Designing a minibinder against a RelE/ParE family toxin

The target, a type II toxin-antitoxin system RelE/ParE family toxin from Bacillaceae: MEIKSNNDYEVIWIDRARIKLAEMSKFNIDPNLVFRRSLSLLSKDPKKVAYDLVNTDNDVGYEFNGYYWILINNVIVIYEVLDNENKVLVDASFFANTAWAHYVFWHIEPEDWDDIKF

The starting minibinder, 90 residues long: QRRTQYTFPLDPDDPIDIEPIANSVISLLESNGYEIIDKKSFNLGDLEVVRIIARLPLDDDDDEDDDNEITVLLILSRKNPPTLIIIIIQ

The site is a mostly helical stretch of the target from D15 to F35. It mixes nonpolar residues (I19, L21, A22, P31, F35) with charged ones (D15, R18, E23, K26) and the polar S25 and N32. The binder meets it with a sheet of strands and their connecting loops. All structures here are computed, and their implications for binding are estimates that no experiment has checked. Each design is made from, and compared with, the best one so far, called the parent.

1. Binder V49, on strand 3, rests against target A22. What does V49T do?

Prediction: The modelled interface deteriorates sharply, and V49 stays. T49 only grazes A22. Threonine has nearly the shape of valine but trades a methyl group for a hydroxyl, which is probably a poor partner for the nonpolar side chain of alanine.

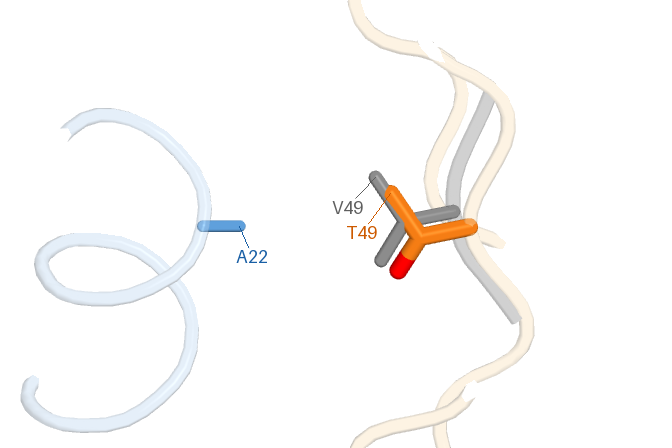
V49T beside target A22, with the old side chain in gray, the new one in orange and the target in blue. Throughout, dashed lines are the polar contacts of just the one model drawn; a bond that most other predictions lack is treated as absent in the text.

2. On strand 2, binder N43 makes a backbone hydrogen bond to target N32. Does the aromatic ring of N43Y make a difference?

Prediction: Expected binding is about the same, and the parent is kept. Y43 makes the same hydrogen bond, which plausibly depends little on the side chain because it runs through the backbone.

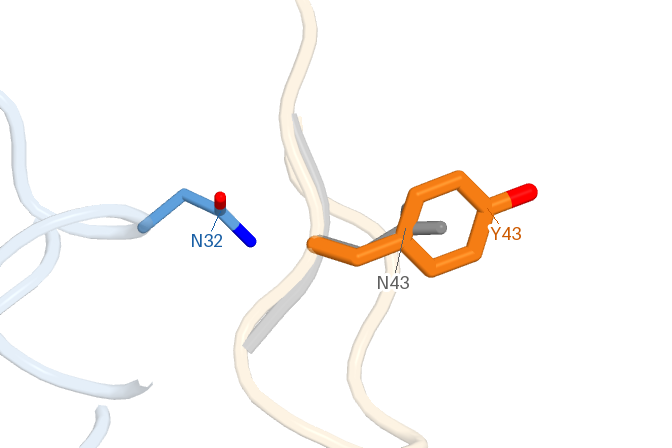
N43Y shown with target N32.

3. Binder G45 lies in a loop, in light contact with target R18 and F35, while I75 on strand 4 sits against target I19. How does G45M/I75W fare?

Prediction: The pair is predicted to diminish binding greatly and is dropped. The binder cannot be placed reliably, so there are no new contacts to read. Both substitutions add bulk and may crowd the interface, but this design cannot separate their effects.

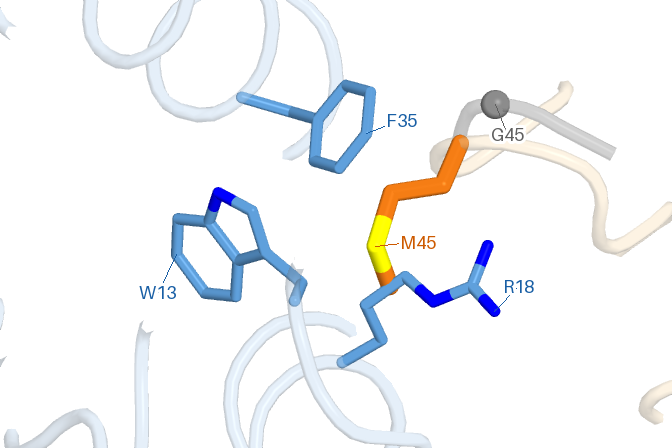
G45M laid onto the parent's pose, with target W13, R18 and F35.

4. Binder F42, on strand 2, spans target A22, S25 and P31. What follows from F42L, which swaps its ring for a branched nonpolar chain?

Prediction: A large loss of binding is expected, so F42 remains. Of the three contacts, L42 holds only the one with P31. In this parent, leucine seems too small to cover the surface that the ring does.

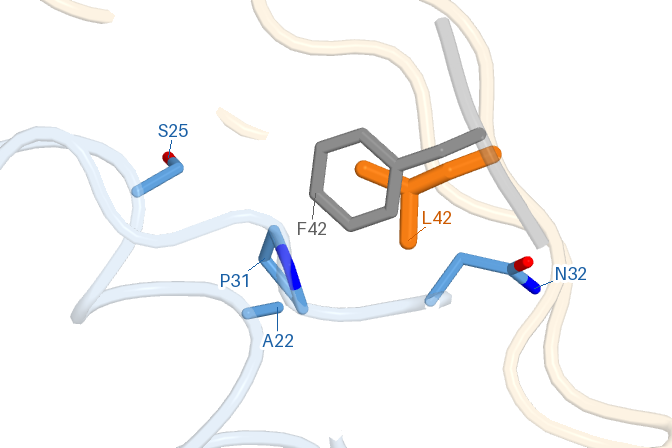
F42L with target A22, S25, P31 and N32.

5. Back at binder N43, with its backbone bond to target N32, what is the effect of N43I?

Prediction: The modelled interface is essentially unchanged, and the substitution is not adopted. I43 preserves the bond. With an amide, a ring and a branched chain all behaving alike, the backbone appears to be what matters here.

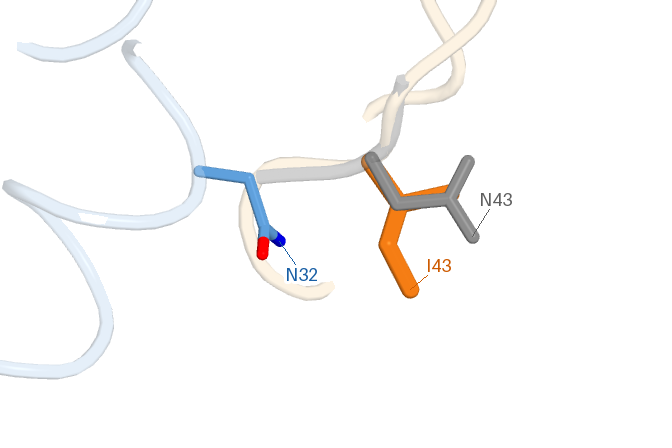
N43I shown with target N32.

6. Binder I75 makes a nonpolar contact with target I19. What happens with I75W alone?

Prediction: Modelled binding diminishes steeply, and I75 is retained. No dependable arrangement of the complex emerges, perhaps because tryptophan is too large for the space beside I19. This substitution could by itself account for design 3, which leaves the effect of G45M unknown.

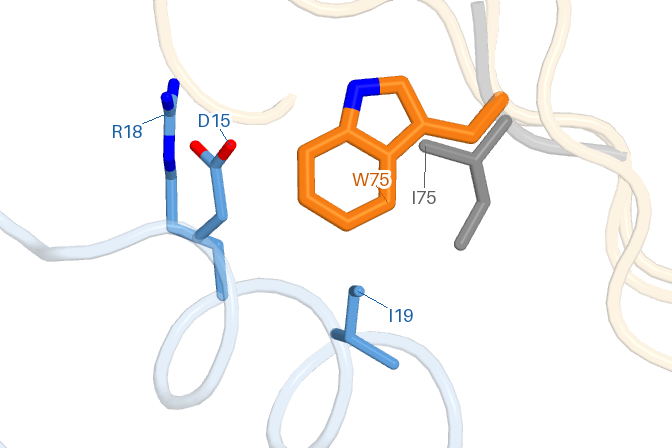
I75W with target D15, R18 and I19.

7. Binder L44, on strand 2, nestles among target R18, L21, A22, P31 and F35 and makes a backbone hydrogen bond to R18. How does the negative charge of L44E suit this spot?

Prediction: The modelled interface deteriorates severely, and the parent stands. The binder's position becomes uncertain. Although R18 offers an opposite charge, the pocket is mostly nonpolar, and burying a carboxylate there probably costs more than any pairing could repay.

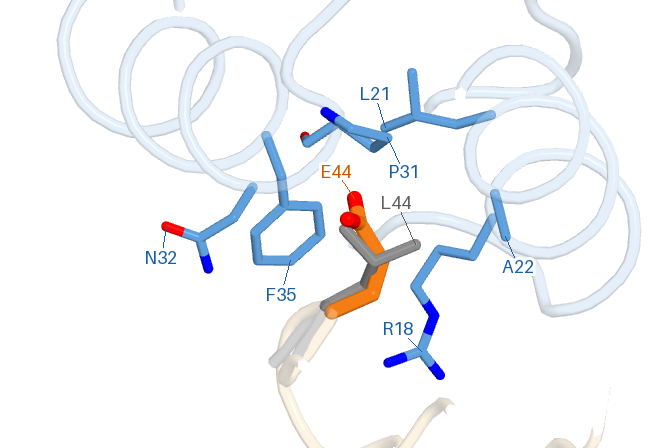
L44E laid onto the parent's pose, with target R18, L21, A22, P31, N32 and F35.

8. Binder R3, on strand 1, forms a salt bridge with target E23, and L44 fills the pocket just described. What comes of R3V/L44K?

Prediction: Together they are predicted to diminish binding greatly, and neither is kept. The model settles on no trustworthy complex. Valine cannot form the salt bridge, and lysine would bring a positive charge into a nonpolar pocket beside target R18. Either or both could be responsible.

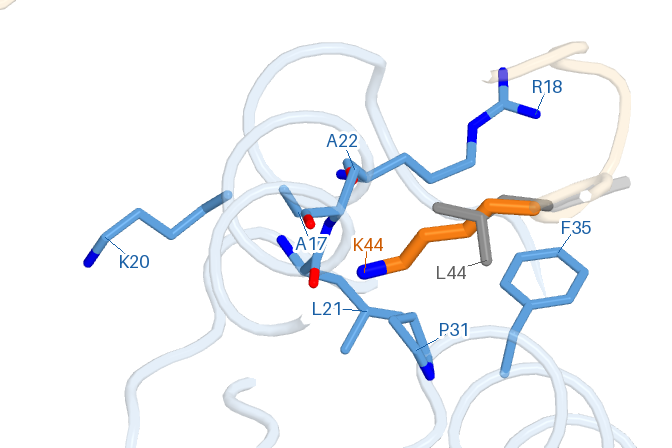
L44K laid onto the parent's pose, among target residues including R18, L21, A22, P31 and F35.

9. Binder L73, on strand 4, leans on target E23. What does shortening it with L73V achieve?

Prediction: The modelled interface improves, and this design becomes the parent. V73 now contacts target A22, while elsewhere the salt bridge from binder K79 to target D15 is lost. Valine generally favors strands, and the methyl group of A22 may be a better neighbor for it than a charged glutamate is for leucine.

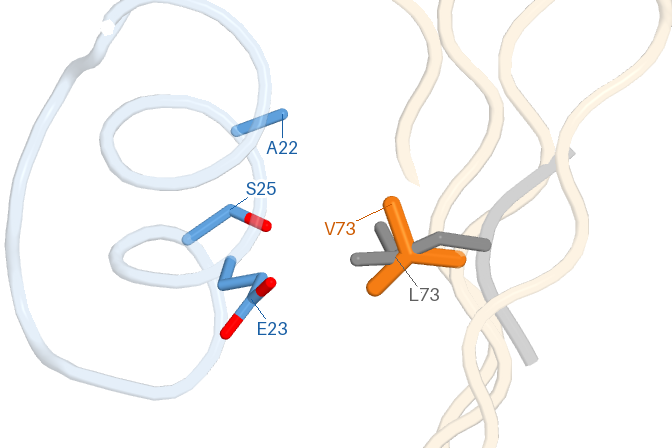
L73V with target A22, E23 and S25.

10. Binder L44 still occupies the pocket lined by target R18, L21, A22, P31 and F35. How does an uncharged aromatic substitution, L44Y, compare?

Prediction: Expected binding falls far below the parent's, so leucine stays. The variant has no reliable placement on the target. Tyrosine is larger and ends in a hydroxyl, and together with the charged variants it suggests a pocket selective for both size and nonpolar character.

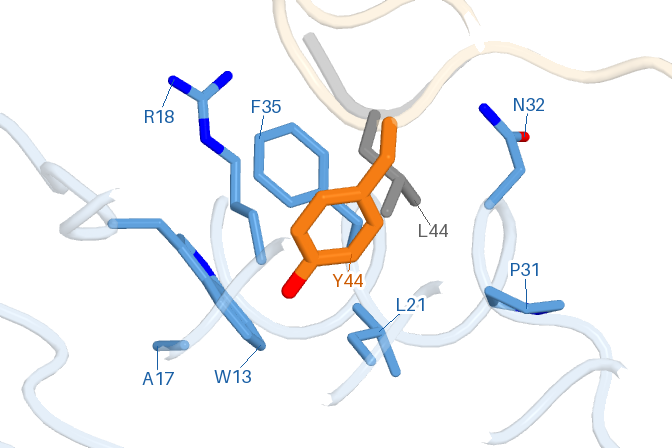
L44Y laid onto the parent's pose, among target residues including W13, R18, L21, P31 and F35.

11. Binder L47, on strand 3, lies along target R18, and I89, on strand 5, lies along target E23. What if L47T/I89Q gives these charged residues polar neighbors?

Prediction: There is a large deterioration in the modelled interface, and the pair is discarded. T47 hydrogen bonds to R18, Q89 merely brushes target E23 and K26, and binder K79 comes against target D15. The new bond may not make up for lost packing along the carbon stems of R18 and E23, though neither substitution is tested alone.

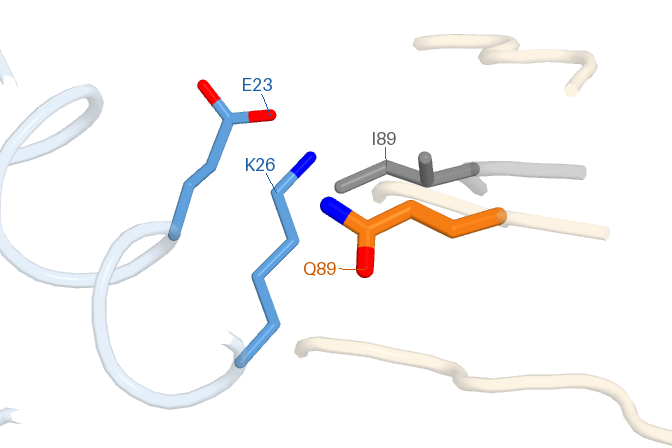
I89Q with target E23 and K26.

12. Binder I87, on strand 5, also touches target E23. What results when I87K supplies an opposite charge?

Prediction: It is predicted to diminish binding strongly, and I87 is kept. K87 maintains the contact and adds a salt bridge to E23, and binder K79 regains its bridge to target D15, but binder R3 now lies near the like-charged target K26. The contacts alone hardly explain so large a loss. That repulsion and the cost of stripping water from lysine may both contribute.

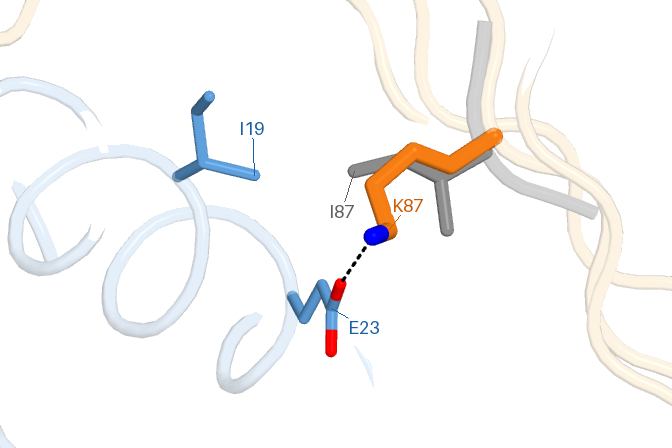
I87K with target I19 and E23.

13. In a binder loop, R78 has no lasting contact with the target, and K79 sits near the similarly charged target R18. Does R78P/K79R shift the balance?

Prediction: Computed binding stays roughly level, and the parent is unchanged. P78 makes no regular contact either, and R79 still puts a positive charge near R18, so the target probably sees much the same surface.

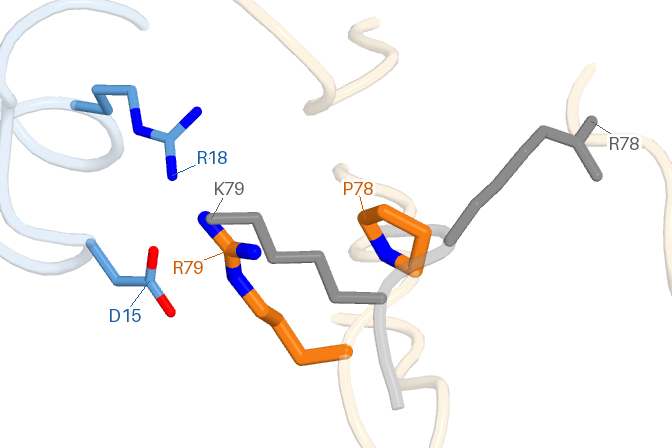
R78P/K79R with target D15 and R18.

14. Binder Q5, on strand 1, just reaches target I19. What does the nonpolar substitution Q5I bring?

Prediction: The modelled interface holds about steady, and Q5 stays. I5 has no persistent target contact, although the bridge from binder K79 to target D15 reappears. Position 5 seems too peripheral for isoleucine to add useful packing.

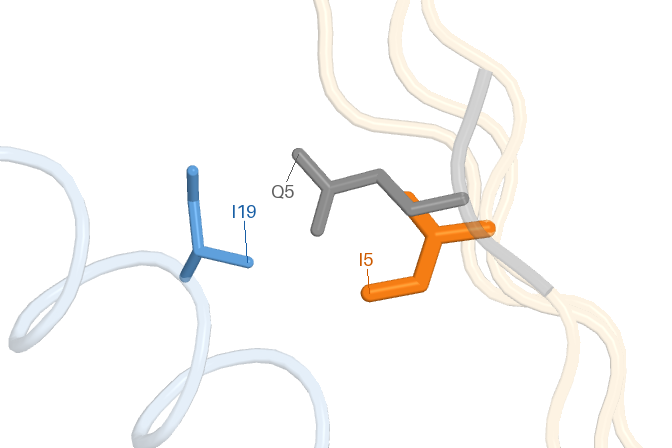
Q5I shown with target I19.

15. Binder R51, on strand 3, lies against target S25 and hydrogen bonds to its backbone. How does R51Q turn out?

Prediction: The substitution is predicted to diminish binding and is set aside. Q51 still touches S25 and hydrogen bonds to it, though no longer to its backbone. Contacts this similar leave the reason for the decline unclear.

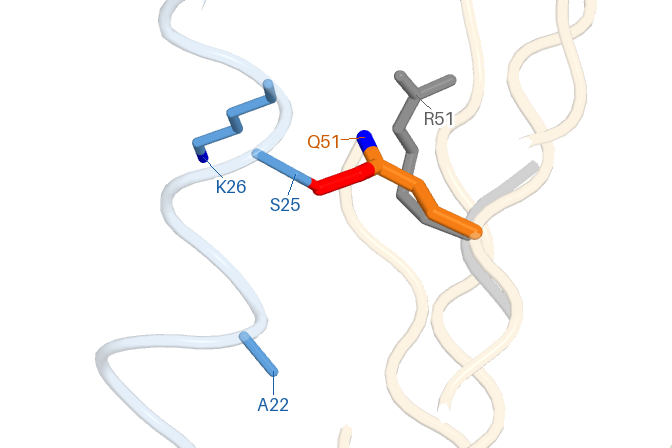
R51Q with target A22, S25 and K26.

16. Binder I89 contacts target E23. What changes when I89L moves the branch point of the side chain?

Prediction: I89L is predicted to boost binding and joins L73V in the parent. L89 reaches both E23 and target K26, binder T71 also settles against K26, and binder K79 bridges to target D15 again. Leucine's shape probably covers the carbon stems of E23 and K26 better, which fits the faint contact of glutamine here in design 11.

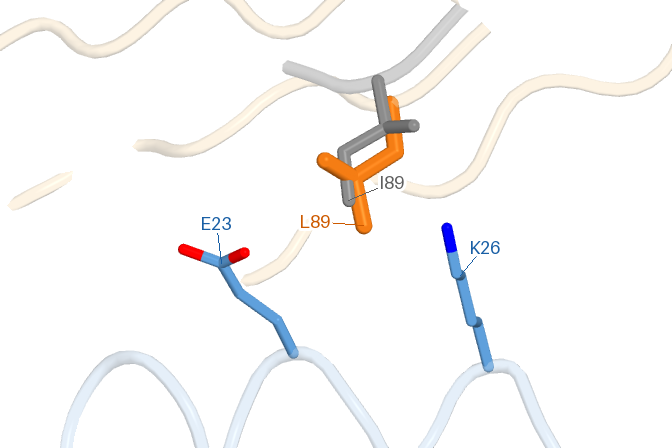
I89L with target E23 and K26.

17. Neither binder D38, on strand 2, nor T83, on strand 5, is in regular contact with the target. What does the added positive charge of D38K/T83R do?

Prediction: The modelled interface deteriorates, and the parent is retained. K38 stays out of contact, while R83 forms a salt bridge with target D15. Binder K79 loses both its own bridge to D15 and its closeness to target R18. One bridge thus replaces another, and the contacts do not show which substitution causes the decline.

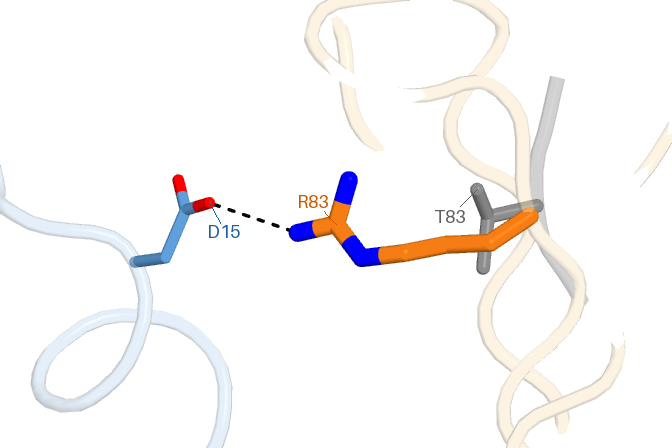
T83R shown with target D15.

18. Binder R51 touches target S25 and bonds to its backbone, while T83 has no steady partner. What is the outcome of R51A/T83R?

Prediction: This pair is predicted to boost binding, and both substitutions are carried forward. A51 only skims S25, and R83 again takes over the bridge to target D15 from binder K79. Binder K40 now hydrogen bonds to the S25 backbone, and binder F42 leaves target A22 and S25 and gains contact with N32. Alanine may make room for this rearrangement in a way that glutamine does not. Neither substitution is tested alone, however, so the gain belongs to the pair.

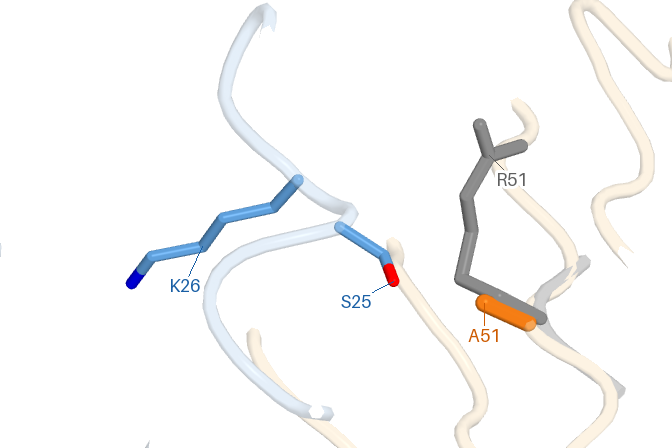
R51A with target S25 and K26.

The best design overall is R51A/L73V/T83R/I89L, predicted to bind far better than the start and modelled with a confident interface: QRRTQYTFPLDPDDPIDIEPIANSVISLLESNGYEIIDKKSFNLGDLEVVAIIARLPLDDDDDEDDDNEITVVLILSRKNPPRLIIIILQ

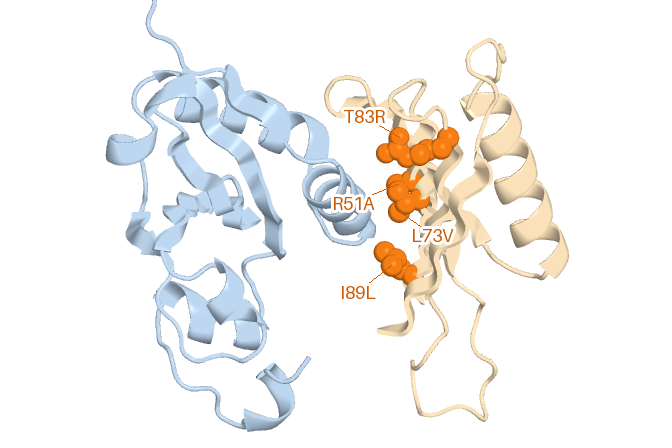
The whole final complex, with the target in pale blue, the binder in pale orange and the side chains of R51A/L73V/T83R/I89L as orange spheres.

For this target, the predictions favor a sheet bearing closely fitted nonpolar side chains. Binder L44 fills the pocket formed by target R18, L21, A22, P31 and F35. Valines at binder positions 49 and 73 meet target A22, I75 meets target I19, and phenylalanine is preferred to leucine at position 42, beside target P31. Even charged target residues appear to serve as packing surfaces, with binder L47 along R18, I87 along E23, and L89 along both E23 and K26.

Around this core, the favored design places polar partners. Binder R3, D46 and R83 form salt bridges with target E23, R18 and D15, respectively, and with alanine at position 51, binder K40 bonds to the backbone of target S25 and F27. Binder position 43 contributes through its backbone and tolerates varied side chains. The predictions argue against charge or a large ring at binder position 44, tryptophan at 75, threonine at 49, glutamine at 51, polar residues at 47 and 89 together, and lysine at 87, even though it adds a salt bridge.